# Reading an antibody interface with SdhE

The starting design is an antibody Fv that rests against helices of its target, the FAD assembly factor SdhE from the Terrabacteria group, mainly through one light-chain loop.

Target sequence: MNPQLLRHLWSLVERSQSSHLLALDDHGLVCWLLEQFVGQQPINQSEADQLHHYIRDKIPLIRDLAQEH

Starting design: VH: QVQLVQSGGGLVKPGGSLRLSCAASGFNFSNYEMSWIRQAPGKGLEWVSDISNDGSKTEYADFVKGRLTISRDNVKNSMYLHMNSLRVEDTAVYYCARRNGGPDVWGQGTLVTVSA VL: EIVMTQSPGTLSLSPGETATLSCRASQMVARIYLAWYQQRRGQAPRLLIYGASNRATDTPDRFRGSGSGTDFILTISRLEPEDFAVYYCQYHYLKYSTFGQGTKLEIK

This is the structural model for those sequences.
């Protein structure tokens, strides 16, 4: 995946309210982050699919990071 | 100009087999994922199967139960649906479609009738 | 597992009127995976709207998609005779490639 997409995704996660992230189930978290990302930066369908898979794989890490703050 | 042309349908008895074909033209076939979607007479659209651009990943609807197999030949710019152990409820028009996000170009449809 | 539910099942209108077609997902879906299709009698479906609100090539500007989350709308302004057809919404992500049951738009 494009490293710039990853950097923008993790910046988005860092900027997101921890209580909101932790309130979402797996599907909701993936959908919400993807919606926020696309709203801030245009991407094509291939990039969206890559982000969707990546976020799903990183849910435990995202939640761990949100719990620390 | 961008076009999907289907063939291979027909009448078959329950338990029988058919192979549906979908020939692509007017675009670089090997760059696109493809779908099969079906429509029973008087009913709505139902997804059947997807295949990745290089053919390495396939997905099937639960009702397929191993009876249908999707494949593609990127040299011949063609996609296939091998249908086995056909049942009366498999009677439908079968559409092939190019995926660009979702199905954006559709073939004309091929009728499969499964009847005793 | 996501179920797409369309309403109404049938909508009877006259040319020149505005049609509003609803599509509701059983769970939140990302707009980029939401599409709308038109199927005229005796024809294959064709893509109208992708990404919930983007018109496909050759889709007239009287077709407008909107919505997010679980609720999506297709609005067809100034209905033309050729617009009387069946419309399907679809969530298209991997094995969750699911169509709604369709809304038939028929001439009153």

All structures and binding outcomes here are computed predictions, not experimental measurements. HC and LC mark the binder's heavy and light chains, each numbered sequentially.

In CDR-L1, LC Gln27 and Met28 meet target His27, LC Ala30 touches target Leu34, and LC Arg31 engages target Glu35. LC Ile32 lies against target Ala48, while LC Tyr33 hydrogen-bonds to target Asp49. From CDR-L3, LC Tyr93 hydrogen-bonds to target His52. This design is the first baseline, and only mutations that rank better carry forward.

## The middle of CDR-L1

Q: What happens on changing LC Ile32 to Phe?

A: It ranks worse. Isoleucine rests on target Ala48, but phenylalanine yields no reliable pose. The rigid ring may fit poorly there.

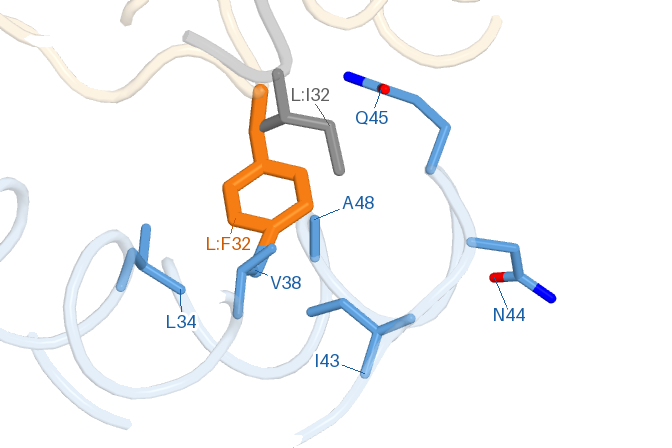
LC Ile32 to Phe near target Leu34, Val38 and Ala48, with the old side chain gray, the new one orange and target residues blue. Throughout, dashed lines are the polar contacts of just the one model drawn; the text goes by what most predictions agree on, which may be fewer bonds.

Q: How does LC Ala30 to Pro fare?

A: It ranks about level, so alanine stays. Proline keeps the contact with target Leu34 and adds target Cys31; its compact ring seems tolerated without benefit.

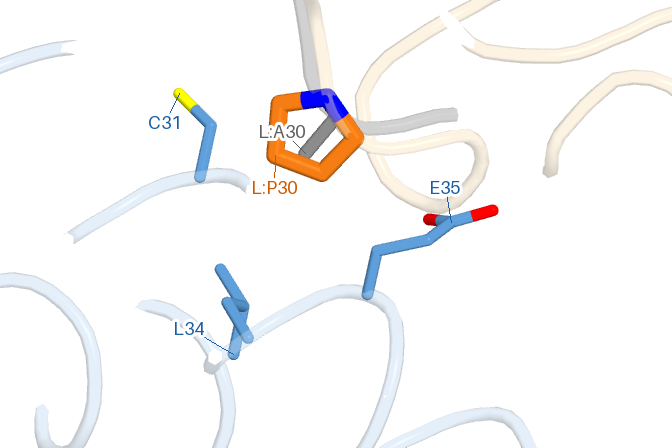
LC Ala30 to Pro beside target Cys31, Leu34 and Glu35.

Q: What about LC Ile32 to Asp?

A: It comes out far behind in the prediction, with no dependable pose. Replacing the hydrocarbon against target Ala48 with a carboxylate probably puts charge in nonpolar surroundings.

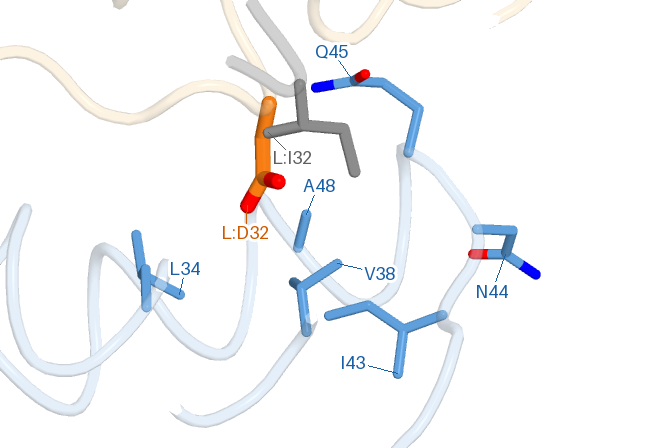
LC Ile32 to Asp near target Leu34, Val38 and Ala48.

Q: What does LC Tyr33 to Met do?

A: It ranks better and becomes the baseline. Tyrosine touches target Leu34 and hydrogen-bonds to target Asp49 and the Ala48 backbone; methionine instead nestles against target Ala48 and His52. LC Tyr93 loses its hydrogen bond, but LC Arg31 gains a salt bridge to target Glu35, and LC Ile2 and Tyr50 reach target His27 and Gln45, respectively. A flexible side chain may let the surrounding interface settle better.

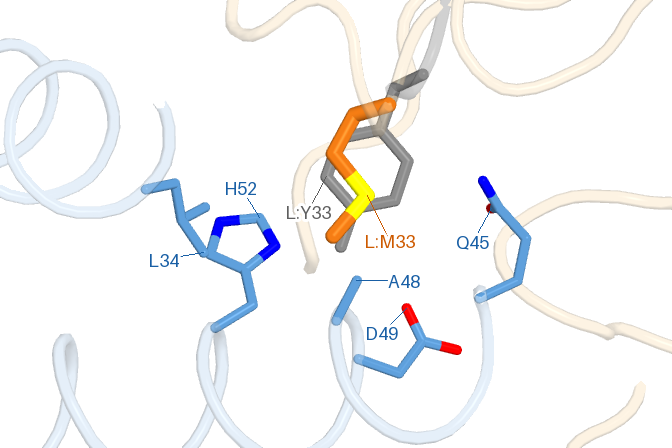
LC Tyr33 to Met among target Leu34, Ala48, Asp49 and His52.

## CDR-H3 and the flank of CDR-L1

Q: In CDR-H3, how does HC Gly101 to Ala compare?

A: This trial ranks worse. A backbone hydrogen bond to target Asp49 gives way to contact with target Gln45. The added methyl may disfavor the loop shape that makes this bond.

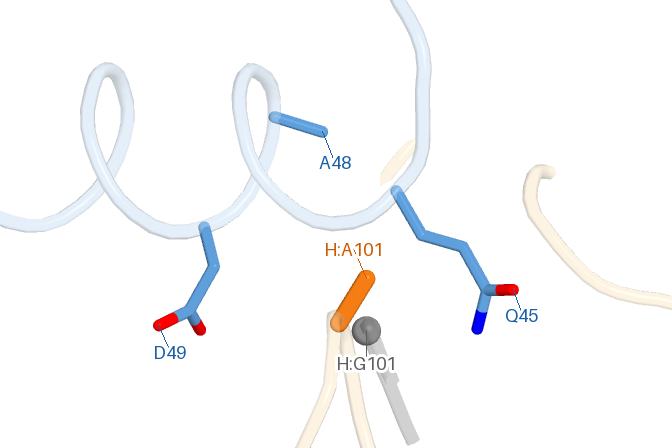
HC Gly101 to Ala near target Gln45, Ala48 and Asp49.

Q: What follows from HC Arg99 to Ser?

A: The design comes out behind in the prediction. Arginine only grazes target Asp49, and serine makes no lasting contact. Even a loosely placed positive charge may help near that acid.

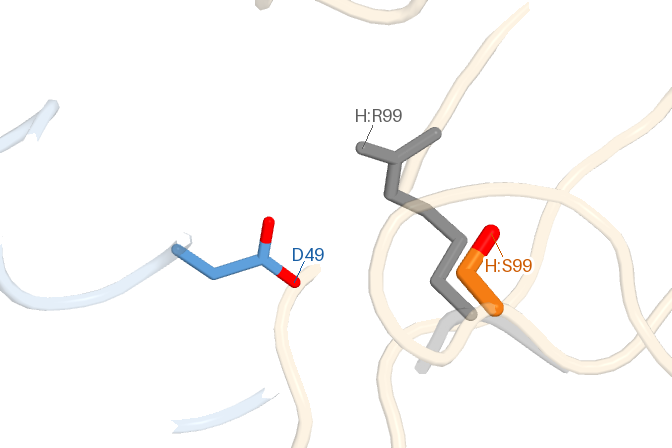
HC Arg99 to Ser with target Asp49.

Q: And HC Gly101 to Gln?

A: It ranks far worse. Glycine's backbone bonds to target Asp49, whereas the variant cannot be placed reliably. Crowding or an altered loop shape is plausible.

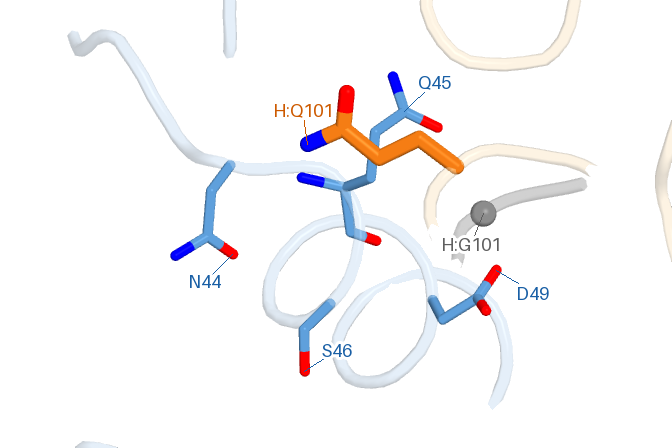
HC Gly101 to Gln, laid onto the earlier design's pose, near target Asn44, Gln45, Ser46 and Asp49.

Q: Back in CDR-L1, where does LC Met28 to Gln land?

A: Behind the baseline in the prediction. Methionine leans on target Glu35 and bonds through its backbone to target His27; the more polar glutamine merely brushes target His27 and Cys31. Some packing appears elsewhere, but HC Lys57 also approaches target Arg56, a potentially repulsive pairing.

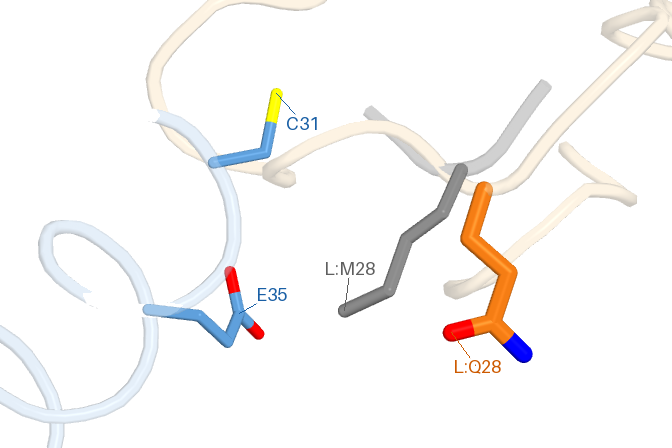
LC Met28 to Gln beside target Cys31 and Glu35.

Q: How does HC Asn100 to Thr rank?

A: It ranks worse. Both residues skim target Gln45 and Ser46, and HC Arg99 even gains a salt bridge to target Asp49. The contacts do not explain this result.

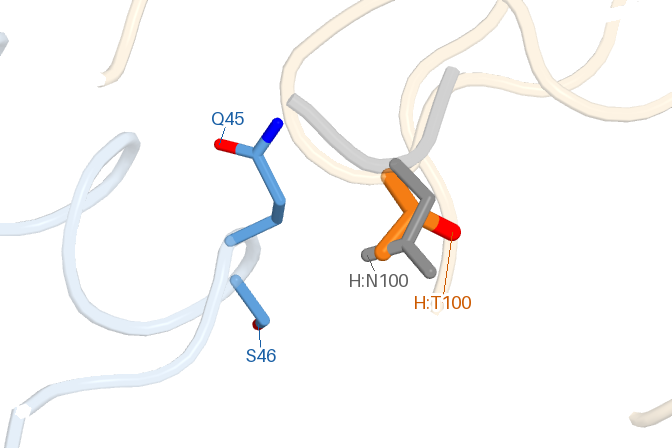
HC Asn100 to Thr near target Gln45 and Ser46.

## CDR-L3 and neighboring CDR-L1

Q: What comes of LC Leu94 to Glu, in CDR-L3?

A: It comes out ahead in the prediction and joins the baseline. Leucine lies against target His53 and Arg56; glutamate keeps the His53 contact and adds a hydrogen bond to it. An acceptor likely suits this polar patch better than a hydrocarbon does.

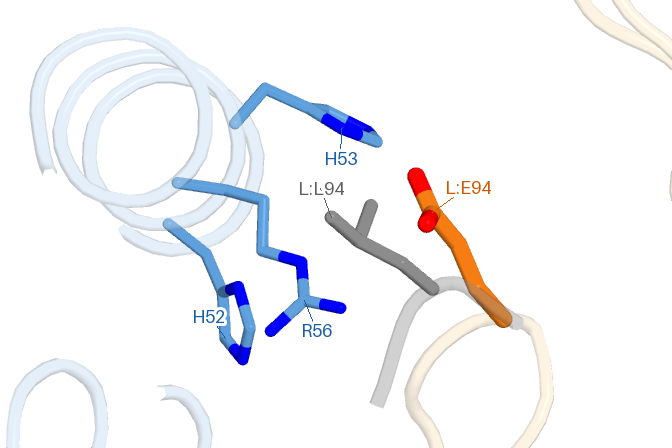
LC Leu94 to Glu beside target His52, His53 and Arg56.

Q: What is the effect of LC Met28 to Trp?

A: The design ranks far worse. The backbone bond to target His27 survives, and the indole touches target Cys31 and Trp32 as well as Glu35. However, LC Ala30 shifts from target Leu34 to Cys31, suggesting that the bulk displaces the loop.

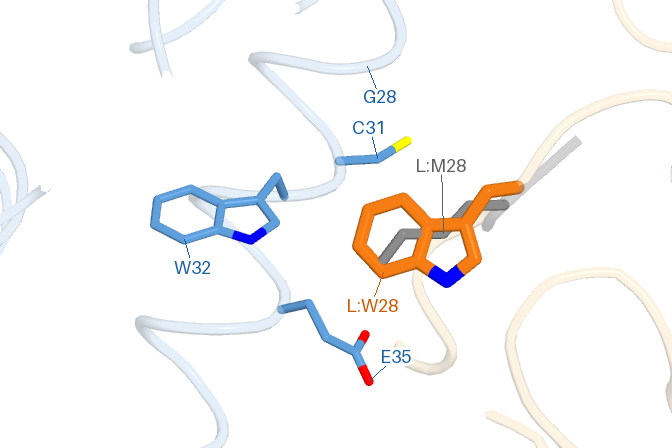
LC Met28 to Trp near target Cys31, Trp32 and Glu35.

Q: How about LC Ala30 to Val?

A: The prediction puts it far behind. Valine reaches beyond target Leu34 to Cys31 and Glu35, but the losses elsewhere include HC Gly101's bond to target Asp49 and LC Met28's contact with target Glu35. The branched side chain may act as a wedge.

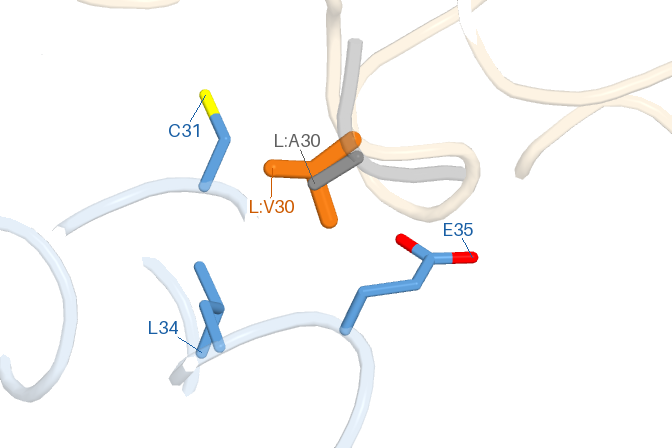
LC Ala30 to Val beside target Cys31, Leu34 and Glu35.

Q: What does LC Lys95 to Gly do in CDR-L3?

A: The ranking is essentially unchanged, and lysine stays. Neither residue holds a target contact, though LC Met28 slips off target Glu35.

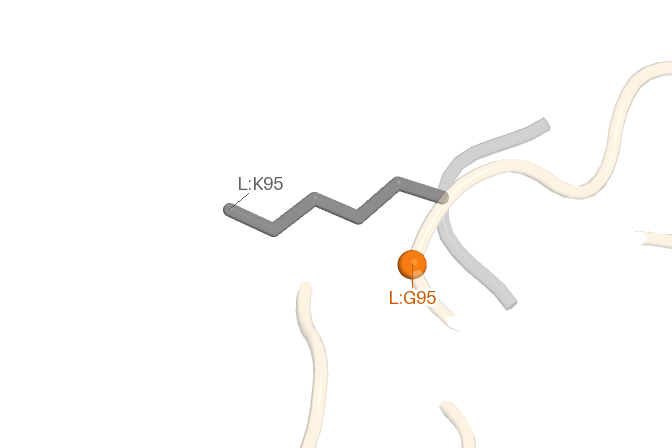
LC Lys95 to Gly, with no target residue close enough to draw.

Q: Where does LC Tyr93 to Asn place?

A: It ranks better and is carried forward. Both residues touch target His52, so the benefit may be indirect. LC Glu94 gains a hydrogen bond to that histidine, HC Arg99 forms a salt bridge with target Asp49, and LC Ala30 meets target Glu35. These apparently outweigh losing HC Gly101's bond to target Asp49 and LC Tyr91's contact with target His27.

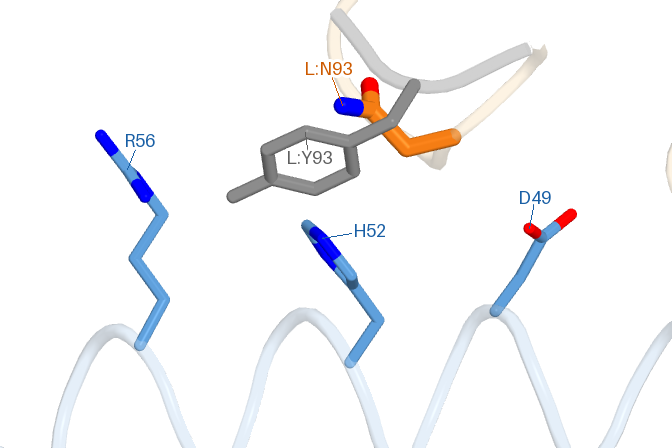
LC Tyr93 to Asn near target Asp49, His52 and Arg56.

Q: On this baseline, how does LC Met28 to Trp fare?

A: Again it ranks far worse. Tryptophan retains the backbone bond to target His27 and presses on target Glu35, which loses its contact with LC Ala30 and its salt bridge with LC Arg31. The ring seems to gain contact at its neighbors' expense.

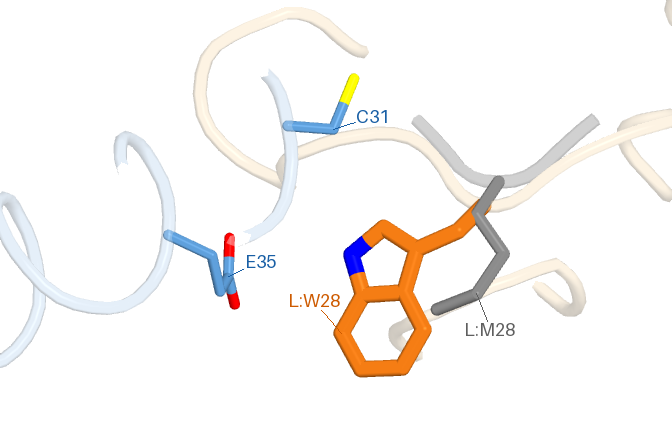
LC Met28 to Trp beside target Cys31 and Glu35.

## Around target Asp49 and His52

Q: What happens with the reversal, LC Met33 to Tyr?

A: It comes out far behind in the prediction. Tyrosine trades target Ala48 for Gln45 and hydrogen-bonds to target Asp49 again. Meanwhile HC Arg99 loses its salt bridge, and LC Ile32 leaves target Leu34 and Val38. The restored bond probably cannot repay that disruption.

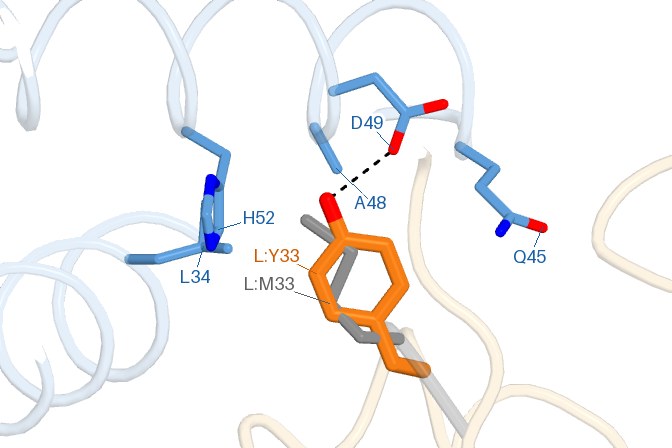
LC Met33 to Tyr among target Leu34, Gln45, Asp49 and His52.

Q: How does HC Gly101 to Asp compare?

A: It ranks about the same, and glycine stays. Light contact with target Gln45, Ser46 and Asp49 becomes light contact with target Asn44 and Gln45. Among other exchanges, target Asp49 loses its salt bridge with HC Arg99 but gains a hydrogen bond from LC His92. Glycine's backbone bond is already absent in this baseline, which may explain the tolerance.

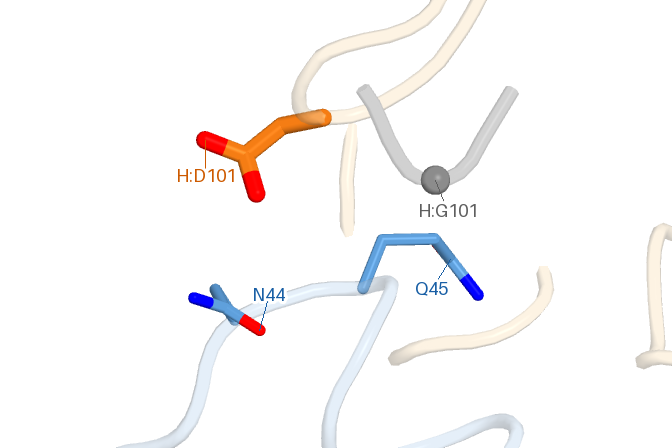
HC Gly101 to Asp near target Asn44 and Gln45, with the old binder laid onto the new pose.

Q: What about LC Asn93 to Arg?

A: It ranks worse. Asparagine sits against target His52, which arginine scarcely reaches. HC Gly101 regains its bond to target Asp49, but HC Arg99 loses its salt bridge and LC Ile32 parts from target Leu34. A long side chain may undo the arrangement that asparagine permits.

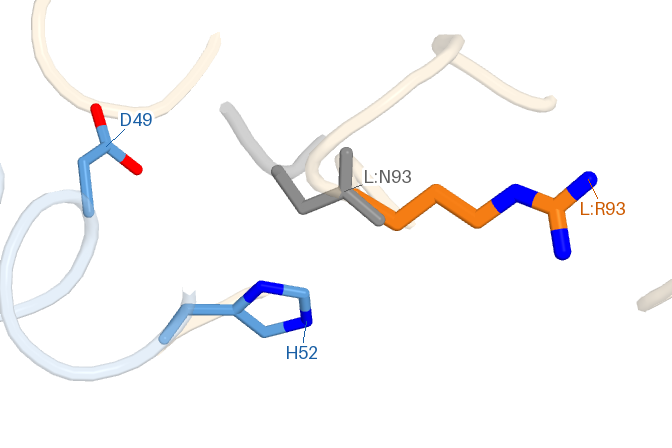
LC Asn93 to Arg near target Asp49 and His52.

## The whole interface

The best design combines LC Tyr33 to Met, LC Leu94 to Glu and LC Tyr93 to Asn. It ranks far better than the start, with a confidently predicted interface.

Final design: VH: QVQLVQSGGGLVKPGGSLRLSCAASGFNFSNYEMSWIRQAPGKGLEWVSDISNDGSKTEYADFVKGRLTISRDNVKNSMYLHMNSLRVEDTAVYYCARRNGGPDVWGQGTLVTVSA VL: EIVMTQSPGTLSLSPGETATLSCRASQMVARIMLAWYQQRRGQAPRLLIYGASNRATDTPDRFRGSGSGTDFILTISRLEPEDFAVYYCQYHNEKYSTFGQGTKLEIK

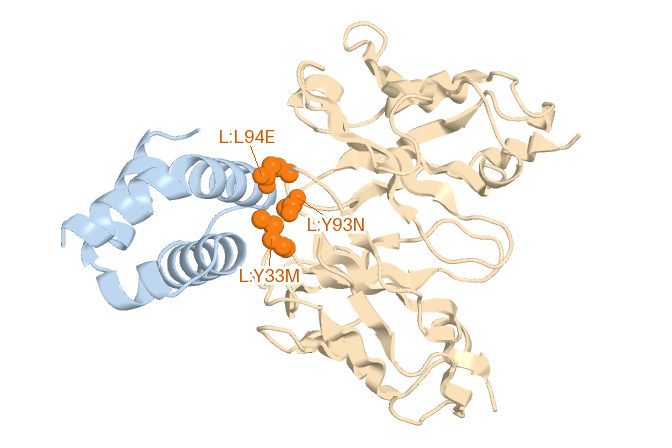
The final complex, with the target pale blue, the binder pale orange and side chains that differ from the start as orange spheres.

The predictions favor a nonpolar, nonaromatic center: LC Ile32 against target Leu34, Val38, Ile43 and Ala48, with flexible LC Met33 alongside. On one flank, they favor methionine at LC 28, its backbone bonded to target His27, a compact residue at LC 30, and LC Arg31 paired with target Glu35. On the other, they favor small, polar LC Asn93 against target His52, LC Glu94 hydrogen-bonding to target His52 and His53, and positive HC Arg99 facing target Asp49.

The predictions discourage phenylalanine or aspartate at LC 32, tyrosine at LC 33, tryptophan or glutamine at LC 28, valine at LC 30 and large residues at LC 93. Nothing tried improves on HC Asn100 or Gly101. On this surface, a larger side chain that adds contacts of its own tends to rank worse when it disturbs those of its neighbors.